Editing a nanobody against an actinomycete superoxide dismutase

Target, superoxide dismutase from Actinomycetes: MKGANEAAEQLAQAREKGDNAAIVLLEKNLAFNLGGHANHSIWWKNLSPDGGDKPQGELASALDQQFGGFDKFRDQFSAAASAVQGSGWAWLGYDTLGKRLLTFQMYDQQSNVPFGTVPLLGLDVFEHAYYLQYKNVKADYIKAFWNVVNWPDVQARFAAAVSKTPGLIFP

Starting binder, a nanobody: QVQLVESGGGLVQAGGSLRLSCAASGFDEIRFMKAWYRQAPGKEREWVAAILIPDGSTKYADSVKGRFTISRDNAKNTVYLQMNSLKPEDTAVYYCYVVTTPKYWGQGTQVTVSA

Structure prediction before any mutation:
């Protein structure tokens, strides 16, 4: 939140000066910082050293119905993560408008997000120097991710998303 | 061959400090998560601390927050657990854990904290 609060202050100052050219860049910076905070807050909860296995309950049923099974969902999610160019994320989300699960790529912390989608399970694939030194590092990273997924957390997020669909933006 | 070697355990008085190390060898150090667990006599193995490889973020069990610090030295393929303000209830075998395919556990290192 610190980066987002700082961006909001800079926006207020640019507004006071009437510097409309600067406002567009500050709004992008605000979106990046707010997105980064939200994404990493969710992702940290999405992970557990005791994680792995597969989902149960309503989430498992929805994955079966929407993707044809967990393995097909996993393959689709993994392909999305692998295909992110540069810095970004792969997400499983709940589309509150269409009332369905979907996967999507997010670029940076805020771009290419389907409107009205609640994030459920994310995988951070931001590029950093660590990736540049190791061929096939991304593939091994994605494979290992499935051993640390905290499915109880993802299941709770799915239940919350379904139950709050008609409300304010995810109150 | 993948090897996880813990070191740094021992006997220490309450209030003291120890630093555990877990050196990994035998594979590229592209790990999603590294963690420390501990098992006290007669109890289930419990999670203590974890570090995410991509961004270095750390997480701690409530019982050790503010006292223990997990860190990583990428050049040495090593993860550390700095344990400060040790209490008798911290007495346990401490295990290094690395998530790969398959998942790997170290052999463990004994930490004993005397009153």
């Amino acid at each position: 939140m610190k980066g987002a609060n700082e961006a909001a202050e800079q926006l207020a100052q640019a507004r006071e000066k009437g510097d409309n050219a600067a406002i567009v860049l500050l709004e992008k910076n605000l979106a990046f910082n707010l997105g980064g905070h939200a994404n990493h807050s969710i992702w940290w909860k999405n992970l557990s050293p005791d994680g792995g296995d597969k989902p149960q309950g309503e989430l498992a049923s929805a994955l079966d119905q929407q993707f044809g099974g967990f393995d097909k969902f996993r393959d689709q999610f993994s392909a999305a993560a692998s295909a992110v160019q540069g810095s970004g994320w792969a997400w499983l989300g709940y589309d509150t408008l269409g009332k369905r699960l979907l996967t999507f790529q997010m670029y940076d912390q805020q771009s290419n997000v389907p409107f009205g989608t609640v994030p459920l399970l994310g995988l951070d694939v931001f590029e950093h120097a660590y990736y540049l030194q190791y061929k096939n590092v991304k593939a091994d990273y994605i494979k290992a991710f499935w051993n640390v997924v905290n499915w109880p957390d993802v299941q709770a997020r799915f239940a919350a998303a379904v139950s709050k669909t008609p409300g304010l933006i995810f109150p | 061959q993948v090897q996880l070697v813990e070191s740094g355990g021992g006997l220490v008085q309450a209030g003291g400090s120890l630093r555990l190390s877990c050196a990994a060898s035998g594979f590229d150090e592209i790990r999603f998560m590294k963690a420390w667990y501990r098992q006290a006599p007669g109890k289930e193995r419990e999670w203590v601390a974890a570090i995410l490889i991509p961004d270095g973020s750390t997480k701690y069990a409530d019982s050790v927050k503010g006292r223990f610090t997990i860190s990583r030295d990428n050049a040495k393929n090593t993860v550390y657990l700095q344990m400060n303000s040790l209490k008798p209830e911290d007495t346990a075998v401490y295990y290094c854990y690395v998530v790969t395919t398959p998942k790997y556990w170290g052999q463990g290192t004994q930490v004993t904290v005397s009153a």

The site combines the target's helical residues Trp43, Trp44 and Tyr141 with a loop from Leu47 to Gly51 and a helical stretch around Asn147. Numbering is sequential along each chain, not by an antibody scheme. All structures and binding effects here are predicted, and none is measured. Each trial modifies the reference, the best design so far, and edited residues always belong to the binder.

The first trial is E29I/F32E. In CDR1, Glu29 makes no lasting contact, while Phe32 nestles among the target's Trp43, Leu47, Leu123, Tyr141, Ala144, Phe145 and Val148. The variant is predicted to be looser than the reference and cannot be placed reliably. Burying a carboxylate in that hydrophobic pocket is the likely cost, though the edits are not tested separately.

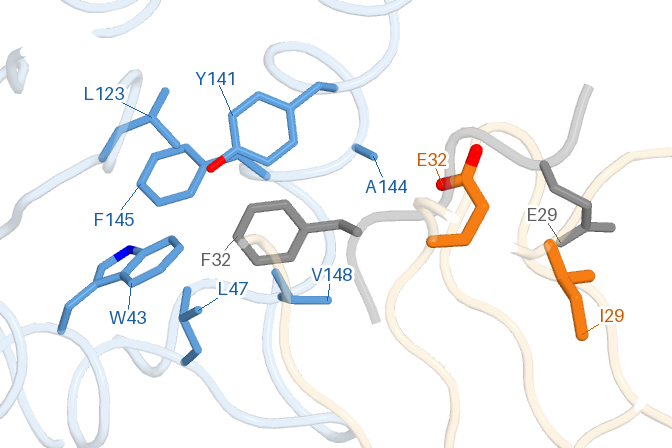
E29I/F32E near target Trp43, Tyr141 and Phe145, with old side chains gray, new ones orange and target residues blue. Each close-up shows one of several predicted models, with close polar atoms joined by dashes; the description keeps to bonds found in a majority of the models.

R31Q changes a CDR1 arginine that stays clear of the target. The prediction is a better binder, and it becomes the reference. Gln31 makes no contact either, but binder Lys59 gains hydrogen bonds to the backbone of target Trp44 and Leu47, while Phe32 loses target Leu123. Any benefit of removing the charge seems indirect.

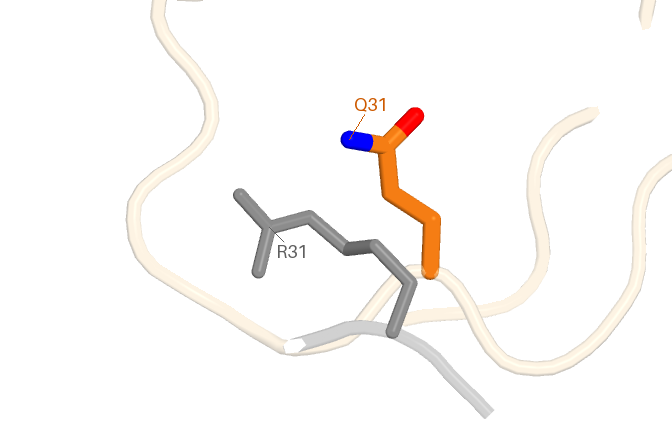
R31Q, with no target residue near enough to draw.

L52D/P54R alters CDR2, where Leu52 rests against target Trp43 and Leu47, and Pro54 against Tyr141. This variant is computed to be much the weaker binder, with no dependable docking. Both edits bring charge to a largely nonpolar surface, which probably cannot repay the cost of shedding their water.

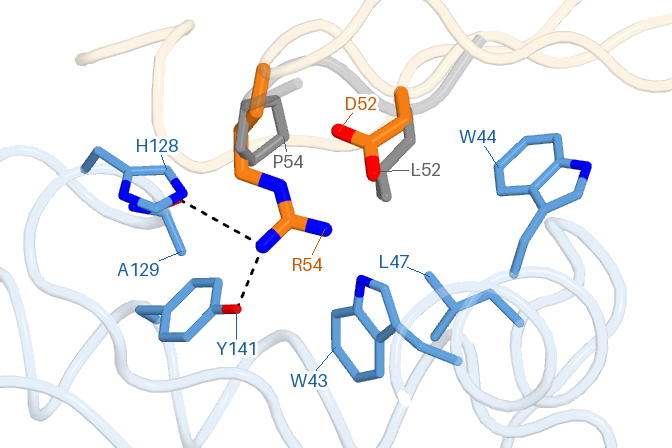
L52D/P54R near target Trp43, Trp44, Leu47 and Tyr141.

G56D adds a side chain at a CDR2 glycine with no persistent target contact. It weakens predicted affinity and leaves the binding geometry uncertain. Contacts offer no explanation, but the loop may need glycine's backbone freedom or dislike a second acid beside its own Asp55.

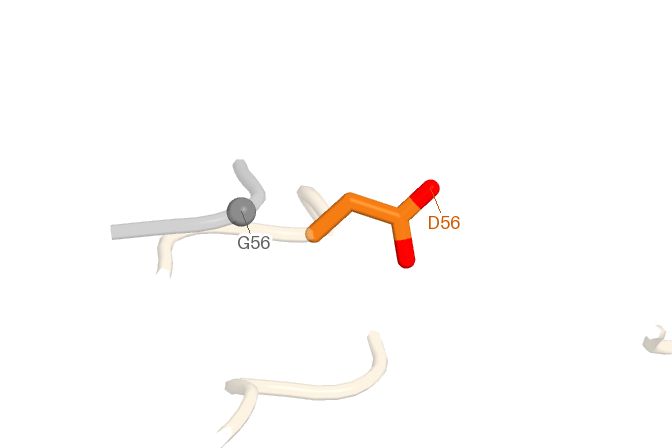
G56D, with no target residue within drawing range.

L52P/Y97E replaces Leu52, on target Trp43 and Leu47, and CDR3's Tyr97, which lies against target Pro49 and hydrogen bonds to its backbone. The variant is expected to bind worse. Pro52 keeps only Leu47, Glu97 just grazes Pro49, and binder Thr101 loses its hydrogen bond to target Asn147. Reduced nonpolar coverage at either edited position could be responsible.

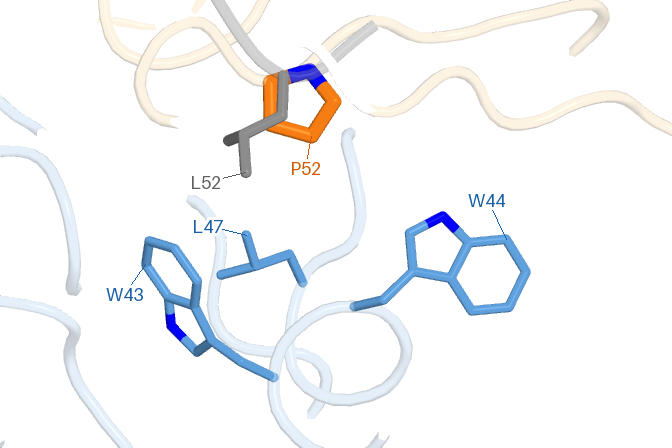
L52P beside target Trp43, Trp44 and Leu47.

I30V shortens a CDR1 side chain touching target Asp140 and Tyr141. Predicted affinity turns out unchanged, so the reference stays. Val30 keeps Asp140 and trades Tyr141 for Ala144, apparently an even exchange.

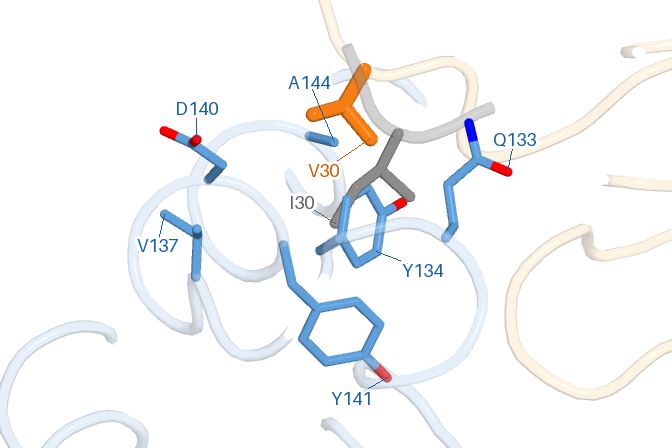
I30V near target Val137, Asp140, Tyr141 and Ala144.

I30L moves the branch point of the same isoleucine, beside Asp140 and Tyr141. In the model, binding is indistinguishable from the reference, which is retained. Leu30 meets target Tyr141 and Ala144, suggesting that this spot accepts several aliphatic shapes.

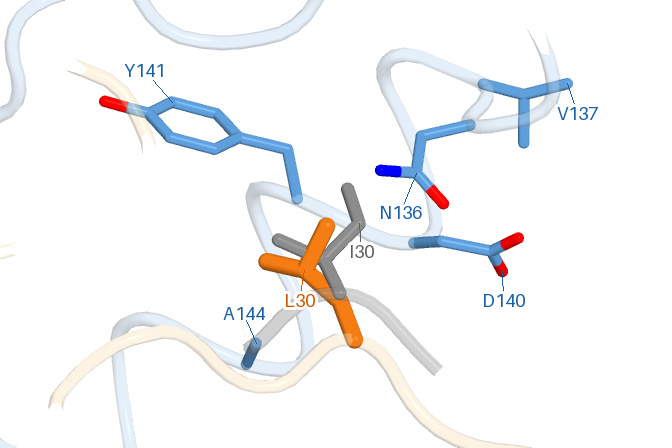
I30L near target Asp140, Tyr141 and Ala144.

L52M puts a longer, unbranched chain in place of the leucine on target Trp43 and Leu47. The result is a worse predicted binder. Met52 keeps both partners and adds Trp44, although binder Ala50 loses target Pro49. Added contact need not help: methionine's flexibility may cost more than its reach earns.

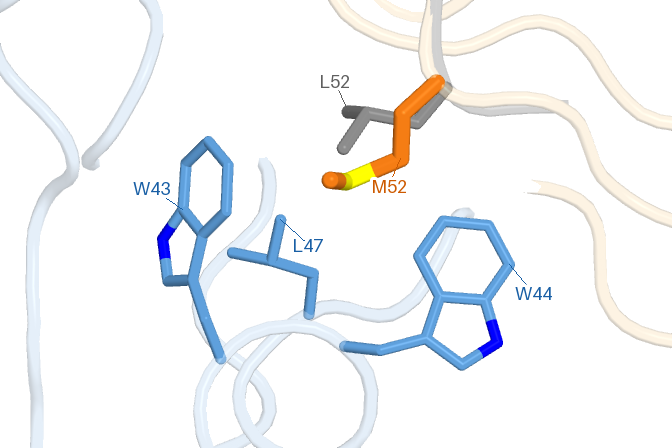
L52M against target Trp43, Trp44 and Leu47.

S57L enlarges a CDR2 serine lying against target Trp44. The variant is computed to be neither stronger nor weaker and is set aside. Leu57 touches the same tryptophan, so the extra bulk seems to find nothing new.

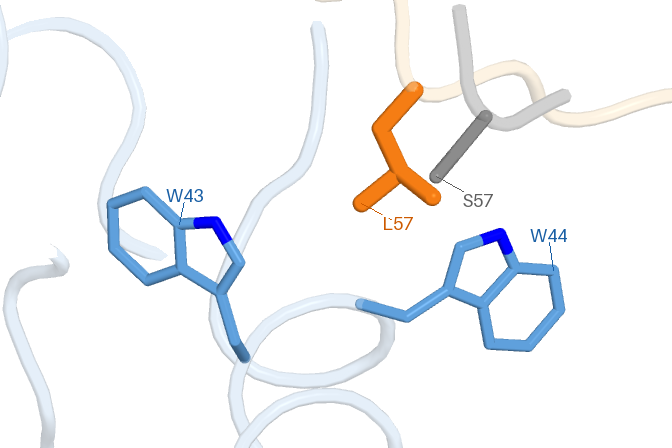
S57L beside target Trp43 and Trp44.

F32Y/T100P adds a hydroxyl to Phe32, in the target pocket around Tyr141 and Phe145, and replaces CDR3's Thr100, which only brushes target Asn147. Predicted affinity falls sharply, and no trustworthy complex emerges. The pocket may have no room or partner for a hydroxyl, or proline may distort CDR3; the trial cannot distinguish these.

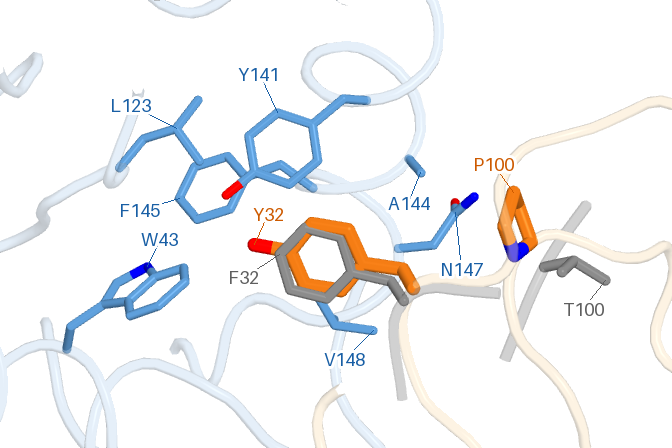
F32Y/T100P near target Tyr141, Phe145, Asn147 and Val148.

S57G removes the serine side chain next to target Trp44. The variant is expected to bind about equally and is not kept. Gly57 makes only faint contact with Trp44. Since leucine is also tolerated, this side chain probably contributes little.

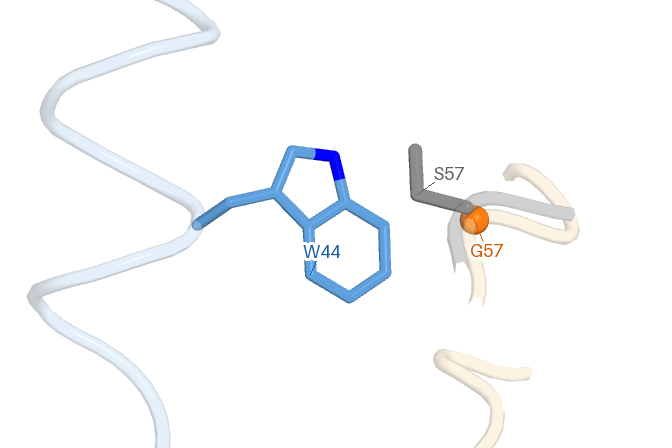
S57G beside target Trp44.

I30L/A35L/Y97P/T100I changes Ile30, on target Asp140 and Tyr141; Ala35 and Tyr97, both on Pro49; and Thr100, at the edge of Asn147. Predicted affinity turns out lower. Leu30 keeps Asp140 and Leu35 keeps Pro49, but Pro97 and Ile100 are disengaged, and binder Lys59 loses its bond to the target Trp44 backbone. I30L is neutral alone, so suspicion falls on the others, perhaps on proline disrupting the strand at 97.

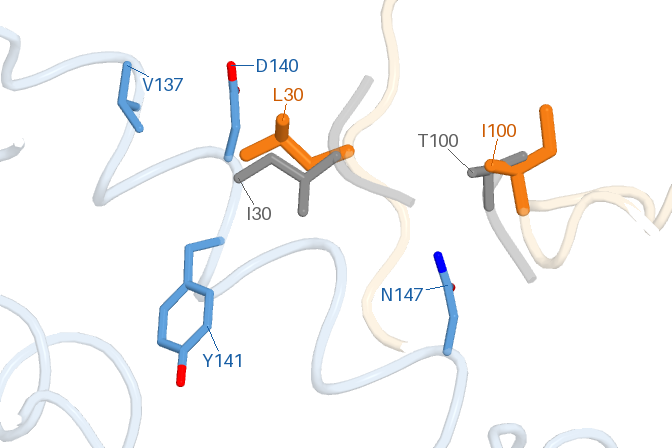
I30L and T100I near target Asp140, Tyr141 and Asn147.

F32I/M33T replaces the pocket phenylalanine and its neighbour Met33, which spans target Leu47, Ser48, Pro49 and Val148. The variant is predicted to be far looser than the reference, and its placement is unresolved. Both replacements are smaller and beta-branched, and may leave these surfaces poorly filled despite isoleucine's hydrophobicity.

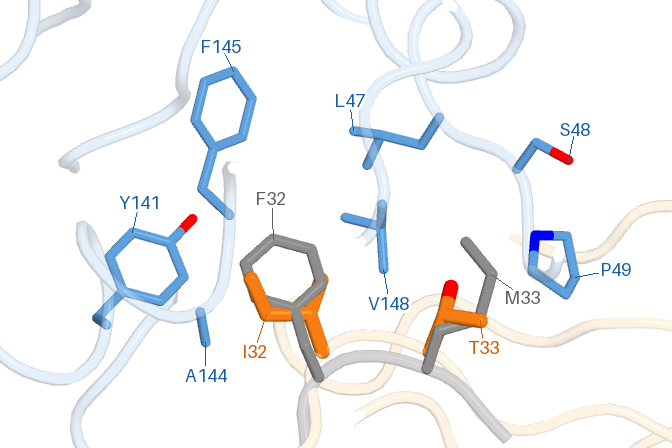
F32I/M33T near target Leu47, Pro49, Tyr141, Phe145 and Val148.

I30V/P54I/D55N/S57A edits both CDR1 and CDR2. Ile30 touches target Asp140 and Tyr141, Pro54 touches Tyr141, Ser57 touches Trp44, and Asp55 has no regular partner. The prediction is a much better binder, which becomes the reference. Val30 adds target Val137, Ile54 bridges Trp43 and Tyr141, Asn55 lightly meets His40 and Trp43, and Ala57 stays on Trp44. Earlier single edits at 30 and 57 are neutral, which points toward 54 and 55 without isolating either. Isoleucine may cover the aromatic rings better, while asparagine removes a charge that lies near target Asp124 in the starting model.

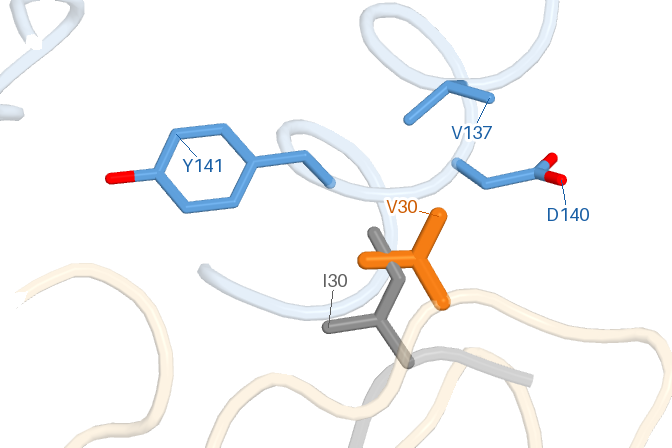
I30V beside target Val137, Asp140 and Tyr141.

L52M/I54M/K59D/V99F replaces Leu52, on target Trp43, Trp44 and Leu47; Ile54, on Trp43 and Tyr141; Lys59, bonded to the backbone of Trp44 and Leu47; and Val99, on Val148. The variant is computed to be the weaker binder. The nanobody shifts, with Met52 losing Leu47, Met54 losing Trp43, and Phe99 lying over Leu47, Ser48 and Pro49. Asp59 cannot donate lysine's hydrogen bonds. That loss is a plausible cause, as is L52M, already unfavorable alone.

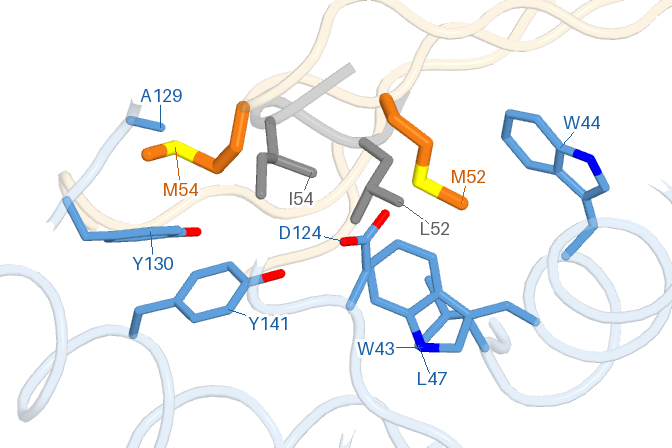
L52M and I54M near target Trp43, Trp44, Leu47 and Tyr141.

N55S shortens the asparagine that skims target His40 and Trp43. It reduces predicted affinity. Ser55 no longer reaches the target and binder Ile54 loses Trp43, although Tyr97 and Lys103 gain hydrogen bonds to the target loop. Lack of charge is apparently not enough here, and the amide may help seat CDR2.

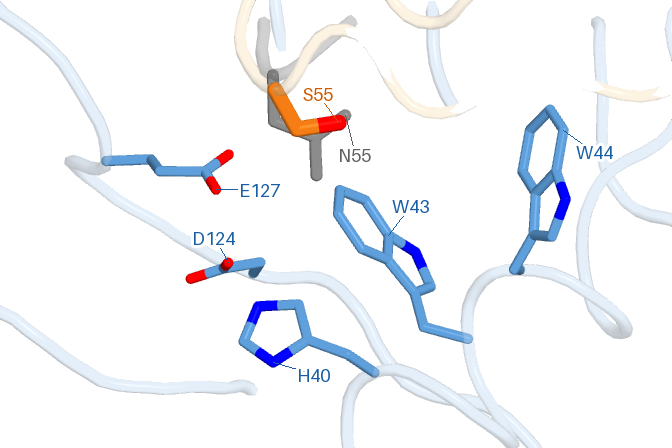
N55S near target His40, Trp43 and Asp124.

E29S/K34E changes Glu29 and Lys34 in CDR1, neither in sustained contact with the target. The variant is expected to bind better and becomes the reference. Ser29 just reaches target Asp140, Glu34 remains out of contact, and the backbone of binder Thr58 gains a hydrogen bond to target Trp44. Removing an acid near Asp140 may ease repulsion, but the edits' shares are unknown.

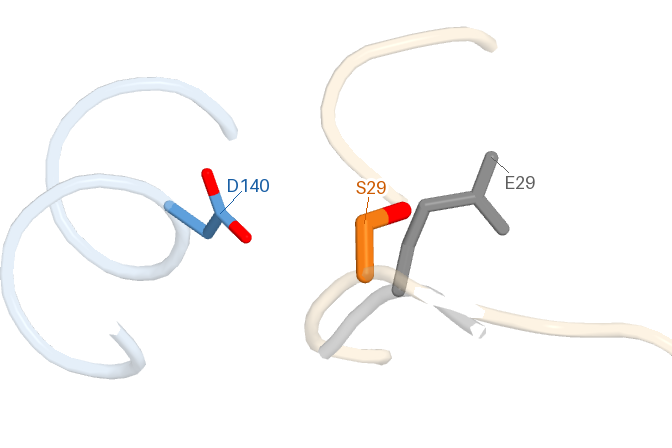
E29S near target Asp140.

This design is the best overall. It carries E29S/I30V/R31Q/K34E/P54I/D55N/S57A, forms a confidently modelled interface, and is predicted to bind far better than the start.

Final binder: QVQLVESGGGLVQAGGSLRLSCAASGFDSVQFMEAWYRQAPGKEREWVAAILIINGATKYADSVKGRFTISRDNAKNTVYLQMNSLKPEDTAVYYCYVVTTPKYWGQGTQVTVSA

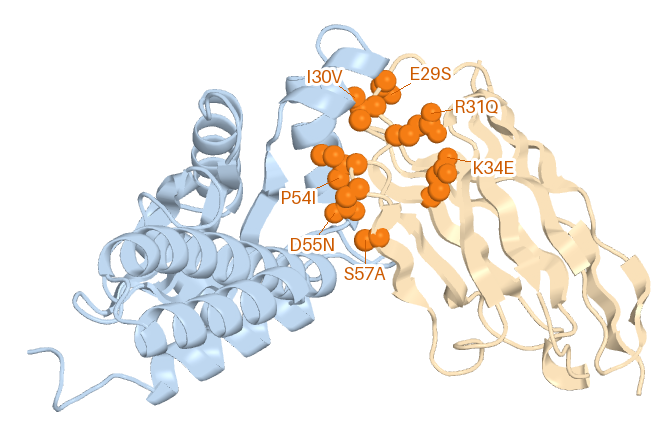
The final complex, with the target pale blue, the binder pale orange and side chains that differ from the start as orange spheres.

The predictions favor a hydrophobic center. Binder Phe32 fills the target pocket around Leu123, Tyr141, Phe145 and Val148, with Met33 alongside on Pro49 and Val148. Every variant replacing Phe32 fares worse, though each carries another edit. Branched aliphatic chains suit the neighbouring aromatic surface: Leu52 on target Trp43, Trp44 and Leu47, and Ile54 on Trp43, Phe126 and Tyr141. Around this center, binder Thr58 and Lys59 hydrogen bond to target Trp44 and Leu47, Tyr37 to Pro49 and Asp50, and the backbone of Thr100 and Thr101 to Asn147.

At the rim, the models favor asparagine over serine at 55 and glycine over aspartate at 56, and the best design has neutral residues at 29 and 31. Position 30 accepts valine, leucine or isoleucine, and 57 tolerates a range of sizes. The predictions argue against charges at 32, 52 and 54, methionine at 52 and, less certainly, giving up Lys59 or placing proline at 52, 97 or 100.